The target is a PadR family transcriptional regulator from Bacillaceae.

Target sequence: MSVKLVILGLLMEGNKHPYEIQQTINERQMKHYIKLASGSLYYAFDTLEKDQLVKVVDVIRETNRPEKTVYSITDAGREEFERLYFEQLLKKEHMHRPVYAALSFTSYVDQEKVASALEKRLRKRQLI

Starting nanobody (both chains are numbered sequentially): EVQLVESGGGLVQAGGSLRLSCVASGINYDFYYAAWYRQPPGNERDWVATIRGDKLEYADSVKGRFTVSRDNAKNTLYLQMNSLEPEDTATYYCWDEDYGIWGQGTLVTVSS

In silico complex, binder last:
Amino acid sequence: MSVKLVILGLLMEGNKHPYEIQQTINERQMKHYIKLASGSLYYAFDTLEKDQLVKVVDVIRETNRPEKTVYSITDAGREEFERLYFEQLLKKEHMHRPVYAALSFTSYVDQEKVASALEKRLRKRQLI
Amino acid sequence: EVQLVESGGGLVQAGGSLRLSCVASGINYDFYYAAWYRQPPGNERDWVATIRGDKLEYADSVKGRFTVSRDNAKNTLYLQMNSLEPEDTATYYCWDEDYGIWGQGTLVTVSS
């Protein structure tokens, strides 16, 4: 599962600073399911902004601190999120791997049941 | 594990120059979003300069005198400090935002 899908999905919930997204990834233990191509979350945000999938909506400047950027998802970003979401959902072979589509399933399903079902599927796959 | 080690501090006269280095040790380390901070004696740690990708920012007190740069082939962040003033006396720290880590600091003393 790409970091692009995760960033865009979390921004569907509201405008965020990249630090908030990093905290959410850590809290939900999503590092196992996310491929970070550059190793930098901030590089991913700069790439998404260059591609016009996100935009800066606020810049917080304090005298003794670096500026903080708050991002929102764009209309193009929402379209790309939906495309990536259904692409991930419809790949049956990806449902056999420890891949977590956390952003898409969190709102609509019981998290304990999803985790339990995925764990059972992982144990079955280890016998192959 | 990534560690940051600052060097290049020392005693310098007002109007002089110093170049600070911050070397990253670790397996595959790239500076992308990194910063310099300083802590004057008896004071809080203050932001000095930031590099994020190609974007550079400076605190107002150092604009035009200090330059932040990096060389990822050497895993090194630099701070070039020119036209030093006694008010620049501090322990200087390297920070990496992606890894959330500090260096140990290097002392700069500017005498009049």

Every structure and effect described here is predicted, and none comes from measurement.

What does D98F do? In the binder's CDR3, Asp98 lies against target Ser40 and hydrogen-bonds to it and to the Leu41 backbone, while its own backbone bonds to target Gln22.

Prediction: The mutant is expected to be a weaker binder, so the starting design remains the baseline. Its placement is too uncertain to read contacts from, but a phenyl ring cannot accept hydrogen bonds as a carboxylate does.

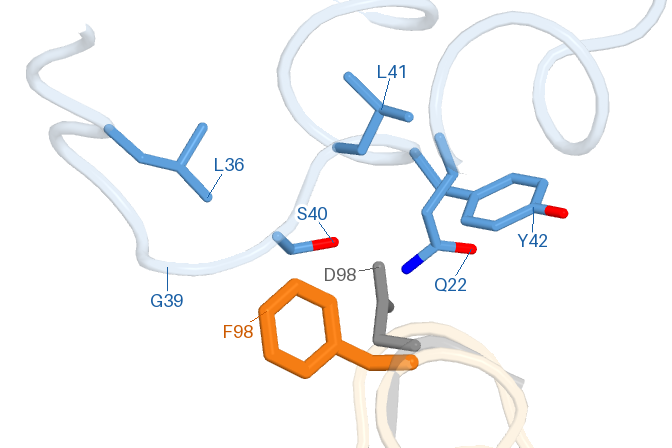
D98F laid onto the baseline pose near target Gln22, Ser40 and Leu41, with the old side chain gray, the new one orange and target residues blue. Only one of the repeated predictions is pictured each time, with dashes for its possible hydrogen bonds; a bond that most other predictions lack is treated as absent in the text.

How does Y32L fare? Tyr32 in CDR1 nestles against target Ser40, Tyr42, Tyr43 and Asp46, and hydrogen-bonds to that aspartate.

Prediction: This mutant is predicted to bind far more weakly. No reliable complex emerges; leucine presumably replaces neither the broad ring nor its hydroxyl.

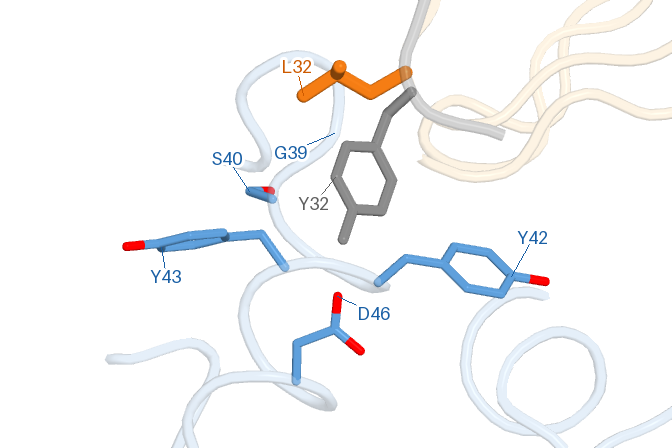
Y32L beside target Ser40, Tyr42, Tyr43 and Asp46.

What follows from R52K? Arg52 in CDR2 rests on target Tyr42, forms a salt bridge with target Asp46 and hydrogen-bonds to target Tyr71.

Prediction: A weaker binder is expected, with no dependable pose. Lysine keeps the charge, so arginine's flat guanidinium group, able to engage several partners at once, probably matters too.

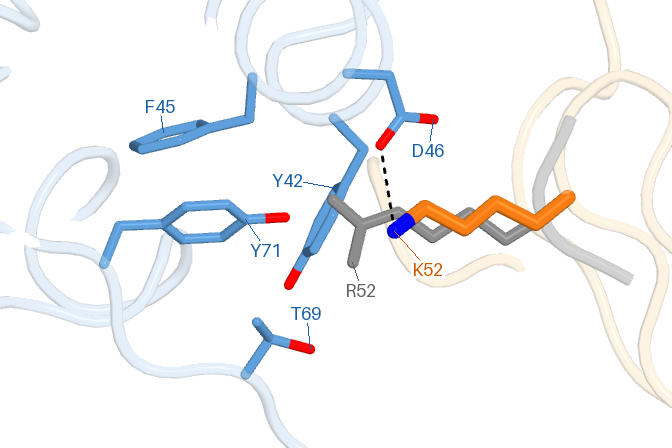
R52K with target Tyr42, Asp46 and Tyr71.

What happens with Y32H/Y33L/D98S? Binder Tyr32 and Tyr33 both touch target Tyr42, while binder Asp98 bonds to target Gln22, Ser40 and Leu41.

Prediction: The combination is expected to be a much weaker binder. Its contacts are unresolved, and although lost packing and hydrogen bonds are plausible causes, no single mutation can be blamed.

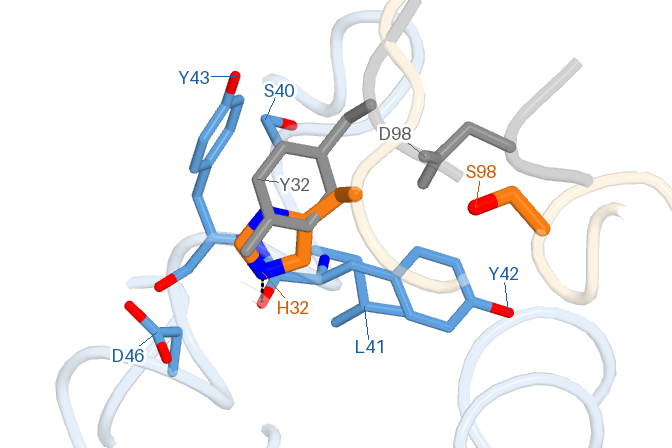
Y32H and D98S near target Ser40, Tyr42 and Asp46.

What about Y33P alone, replacing a CDR1 ring that leans on target Tyr42?

Prediction: The proline mutant is predicted to bind much more weakly and cannot be placed with confidence. Proline removes the aromatic ring and restricts the backbone, and either could be responsible.

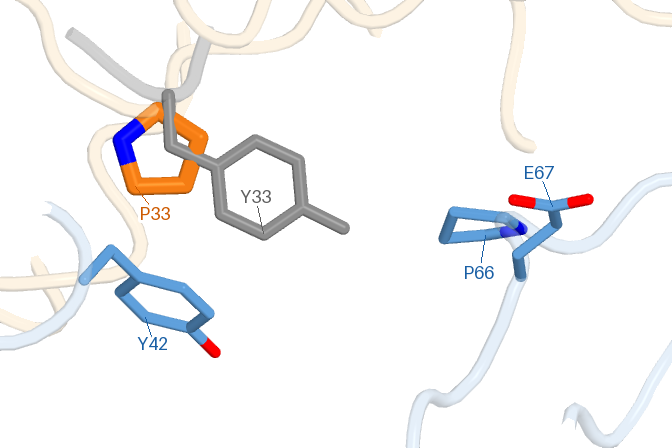
Y33P with target Tyr42, Pro66 and Glu67.

And how does Y33F affect that same contact with target Tyr42?

Prediction: Binding is expected to be about the same, and the baseline keeps Tyr33. Phe33 still meets target Tyr42, suggesting that the ring matters here and the hydroxyl is dispensable.

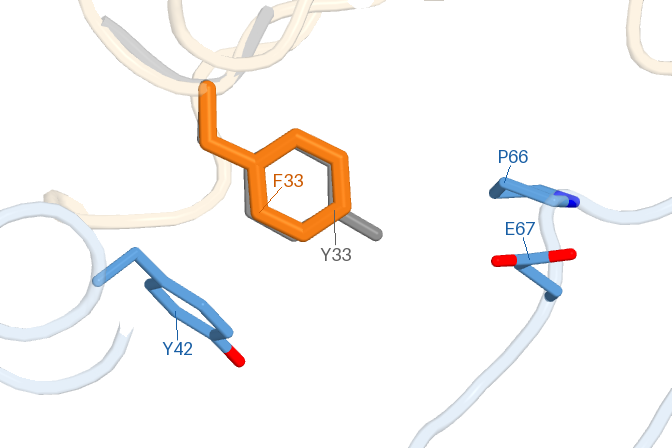
Y33F with target Tyr42, Pro66 and Glu67.

What comes of Y32W, where the binder's tyrosine sits among target Ser40, Tyr42 and Tyr43 and bonds to target Asp46?

Prediction: This is expected to be a far weaker binder, with no trustworthy pose. Since leucine also fares poorly, the site seems to favor tyrosine's particular shape and hydroxyl over hydrophobic bulk.

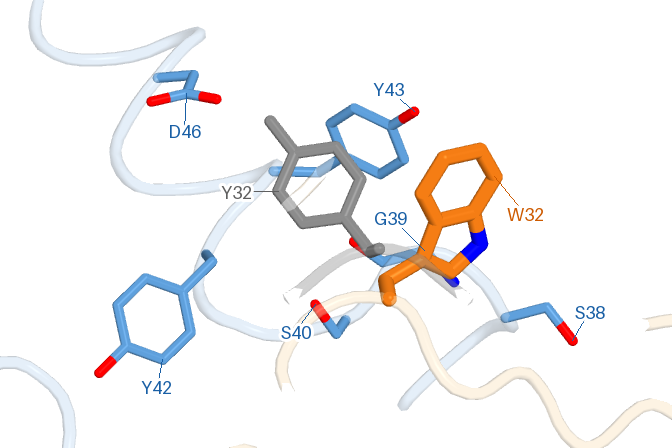
Y32W among target Ser40, Tyr42, Tyr43 and Asp46.

What does E97F change? Glu97 in CDR3 lies against target Tyr42 and hydrogen-bonds to it.

Prediction: The mutant is predicted to bind far more tightly and becomes the baseline. Phe97 gives up the hydrogen bond but contacts both Tyr42 and Pro66 of the target. Their rings likely suit an aromatic neighbor better than a carboxylate, which is costly to remove from water.

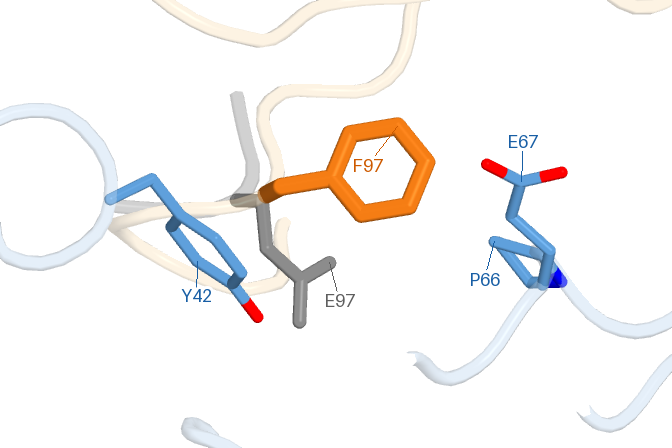
E97F beside target Tyr42 and Pro66.

How does R52F/E57F/F97K compare? Binder Arg52 bonds to target Asp46 and Tyr71, Glu57 in CDR2 sits near the like-charged target Glu67, and binder Phe97 touches target Tyr42 and Pro66.

Prediction: A much weaker binder is expected, and its pose is uncertain. Losing the salt bridge and the Phe97 packing may outweigh any relief of repulsion, though the effects cannot be separated.

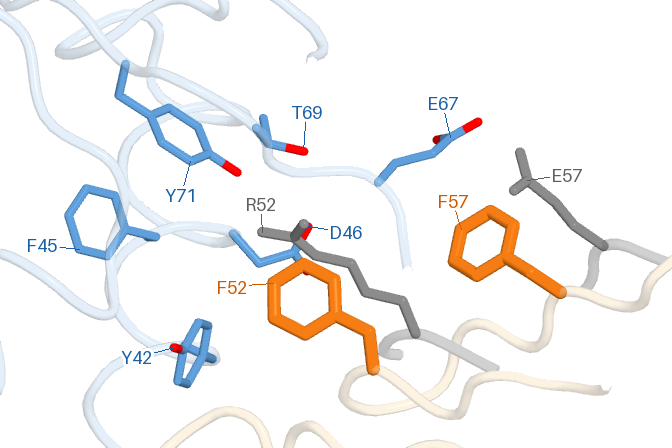
R52F and E57F near target Asp46, Glu67 and Tyr71.

What is the effect of D30N? Asp30 in CDR1 has no consistent contact with the target.

Prediction: Predicted binding is essentially unchanged, and the mutation is not kept. Asn30 only grazes target Ser38, so this position is probably peripheral.

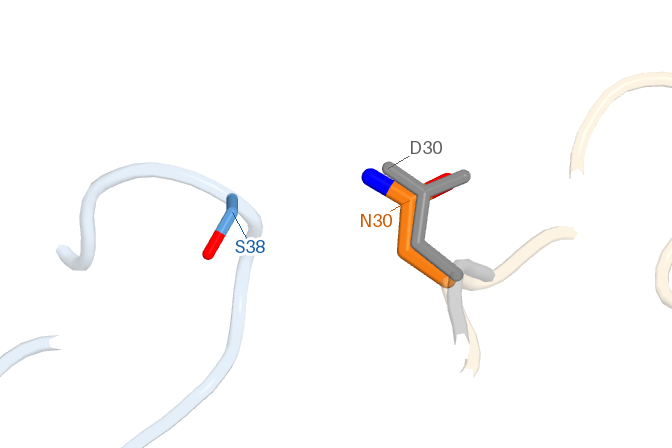
D30N near target Ser38.

Where does R52V lead, given the binder arginine's salt bridge to target Asp46 and hydrogen bond to target Tyr71?

Prediction: The mutant is predicted to bind far more weakly, without a well-defined complex. Short, uncharged valine can make neither interaction, which may explain why it appears more costly than lysine.

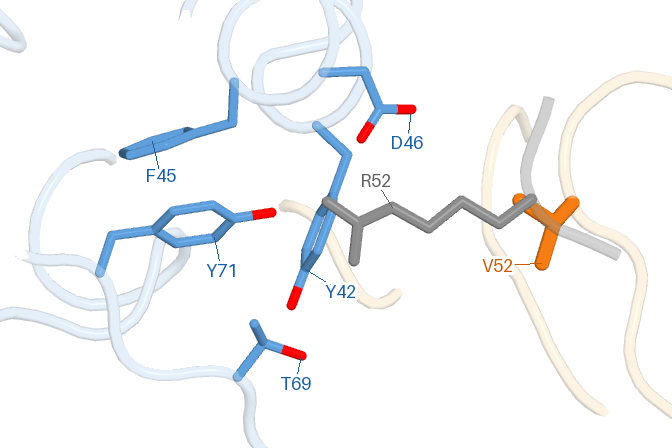
R52V with target Tyr42, Asp46 and Tyr71.

What about D98T? In the current baseline, binder Asp98 touches target Ser40 and Tyr42 and hydrogen-bonds to Ser40 and the Leu41 backbone.

Prediction: This mutant is expected to be a weaker binder. Thr98 touches target Gln22 instead. Elsewhere, binder Asp30 meets target Ser38, and binder Glu57 is no longer close to target Glu67. These adjustments apparently do not repay the lost hydrogen bonds.

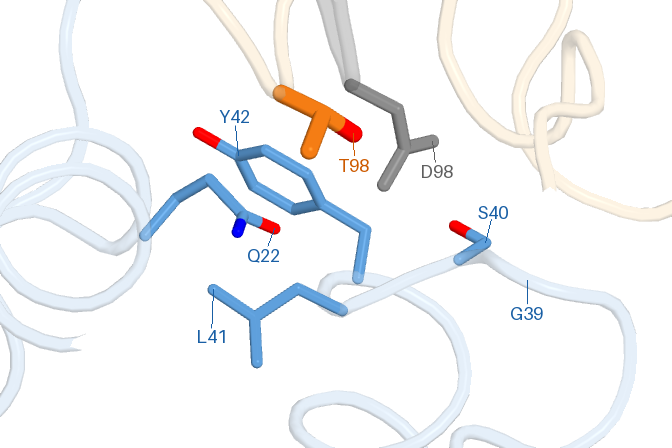
D98T with target Gln22, Ser40, Leu41 and Tyr42.

What happens with G100L? Gly100 in CDR3 makes no lasting contact with the target.

Prediction: The mutant is predicted to bind more tightly, and Leu100 joins Phe97 in the baseline. The leucine reaches target Tyr19 and Gln22, probably burying surface that glycine leaves exposed.

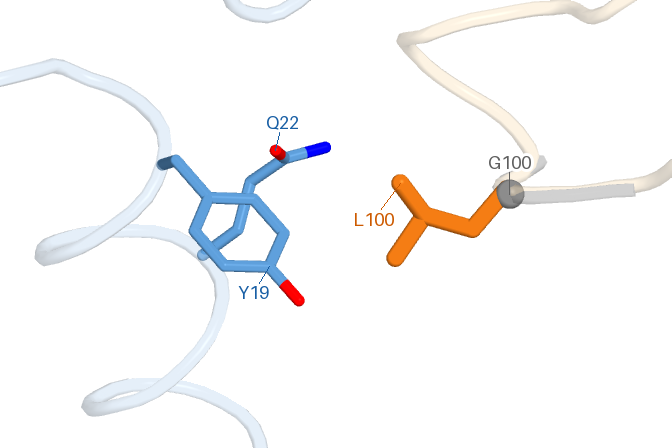
G100L near target Tyr19 and Gln22, with the old binder laid onto the new pose.

How does T50D fare? Thr50 in CDR2 only brushes target Pro66.

Prediction: A far weaker binder is expected, so the baseline stands. No reliable pose is found, and the faint original contact does not explain so large an effect. An added negative charge may be unwelcome while binder Glu57 already sits near target Glu67.

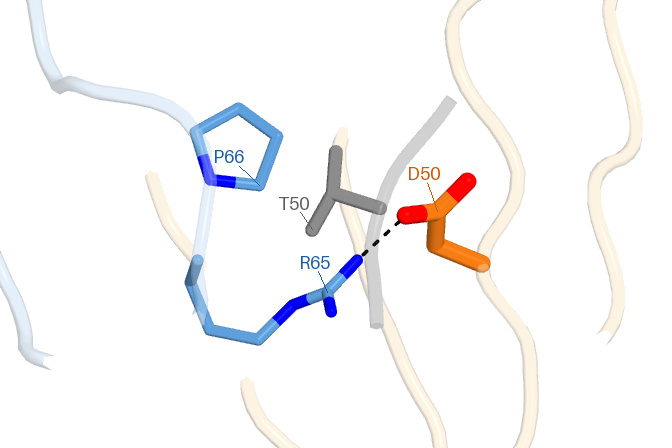
T50D beside target Arg65 and Pro66.

What does T50D/E57Q/Y99N do? Binder Thr50 skims target Pro66, binder Glu57 lies against the like-charged target Glu67, and Tyr99 in CDR3 has no stable target contact.

Prediction: The mutant is expected to be a stronger binder, and all three mutations enter the baseline. Asp50 still only skims target Pro66, Gln57 meets target Glu67 without the charge clash, and Asn99 stays unengaged. The binder's own Asp46 also gains contact with target Asn64. Neutralizing position 57 may make Asp50 tolerable, but neither E57Q nor Y99N is tested alone, so the credit cannot be assigned.

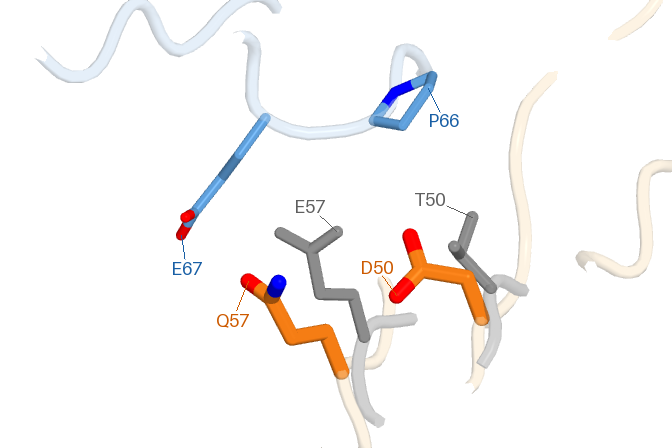
E57Q and T50D with target Pro66 and Glu67.

What follows from Y32E/Y33T/D98G? Binder Tyr32 and Tyr33 touch target Tyr42, and Tyr32 bonds to target Asp46. Binder Asp98 now hydrogen-bonds to target Gln22, Ser40 and the backbones of Leu41 and Tyr42.

Prediction: This combination is predicted to bind much more weakly, and its contacts cannot be established. It removes aromatic rings and hydrogen-bonding groups and may put a negative charge near target Asp46, any of which could contribute.

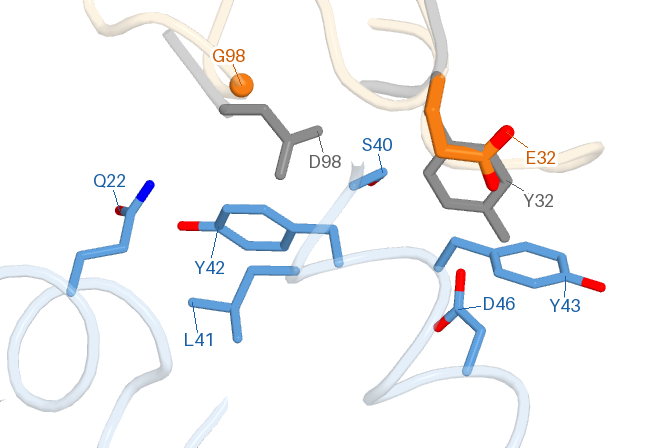
D98G and Y32E laid onto the baseline pose near target Ser40, Tyr42 and Asp46.

And what of D98I alone, replacing the binder aspartate that bonds to target Gln22 and the stretch from Ser40 to Tyr42?

Prediction: The mutant is expected to be a far weaker binder. The pose shifts, with Ile98 against target Ser38, Gly39 and Tyr42. Binder Tyr32 leaves target Ser40, and target Asn64 loses its contact with binder Asp46 and its backbone bond to binder Trp47, bonding instead to the backbone of binder Arg45. Binder Glu44 meets target Thr63, while binder Asp50 nears the like-charged target Glu67. Together with the phenylalanine and threonine mutants, this suggests that aspartate's hydrogen bonds help anchor the interface.

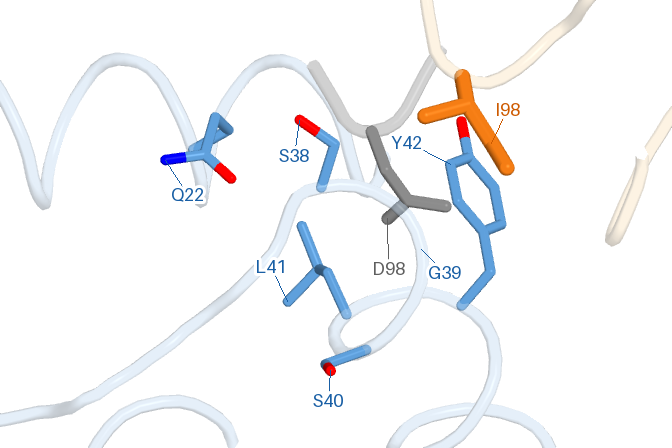
D98I with target Ser38, Gly39, Ser40 and Tyr42.

The best design overall carries T50D/E57Q/E97F/Y99N/G100L. It has a confidently modelled interface and is predicted to bind far more tightly than the starting nanobody.

Final sequence: EVQLVESGGGLVQAGGSLRLSCVASGINYDFYYAAWYRQPPGNERDWVADIRGDKLQYADSVKGRFTVSRDNAKNTLYLQMNSLEPEDTATYYCWDFDNLIWGQGTLVTVSS

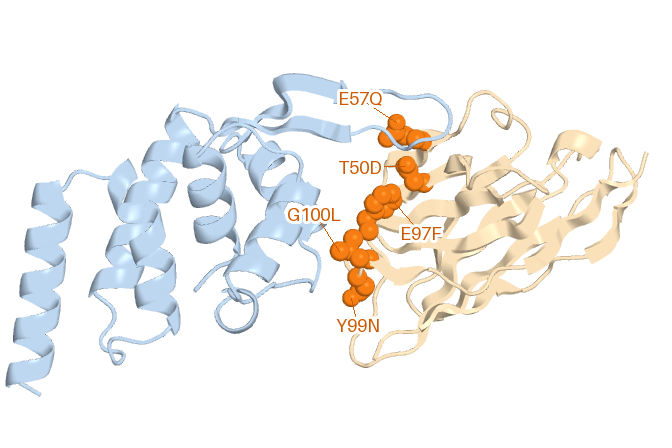
The final complex, with the target pale blue, the binder pale orange and side chains that differ from the start as orange spheres.

The predictions favor a binder that surrounds target Tyr42 and satisfies the polar groups nearby. That means tyrosine at binder position 32 and arginine at 52, both engaging target Asp46, tyrosine or phenylalanine at 33, and aspartate at 98 for target Ser40 and the adjoining backbone. They also favor phenylalanine at 97, against target Tyr42 and Pro66, and leucine at 100, against target Gln22. In the binder's framework, Trp47 lies along target Asn64 to Pro66 with a backbone hydrogen bond, joined on that loop by Tyr37 and Asp46, although no mutant tests these residues.

The predictions disfavor replacing binder Tyr32, Arg52 or Asp98, even with a related side chain, and losing the aromatic ring at 33. They also caution against crowding negative charge near target Glu67: aspartate at binder position 50 is favored only in the design that also has glutamine at 57 and asparagine at 99.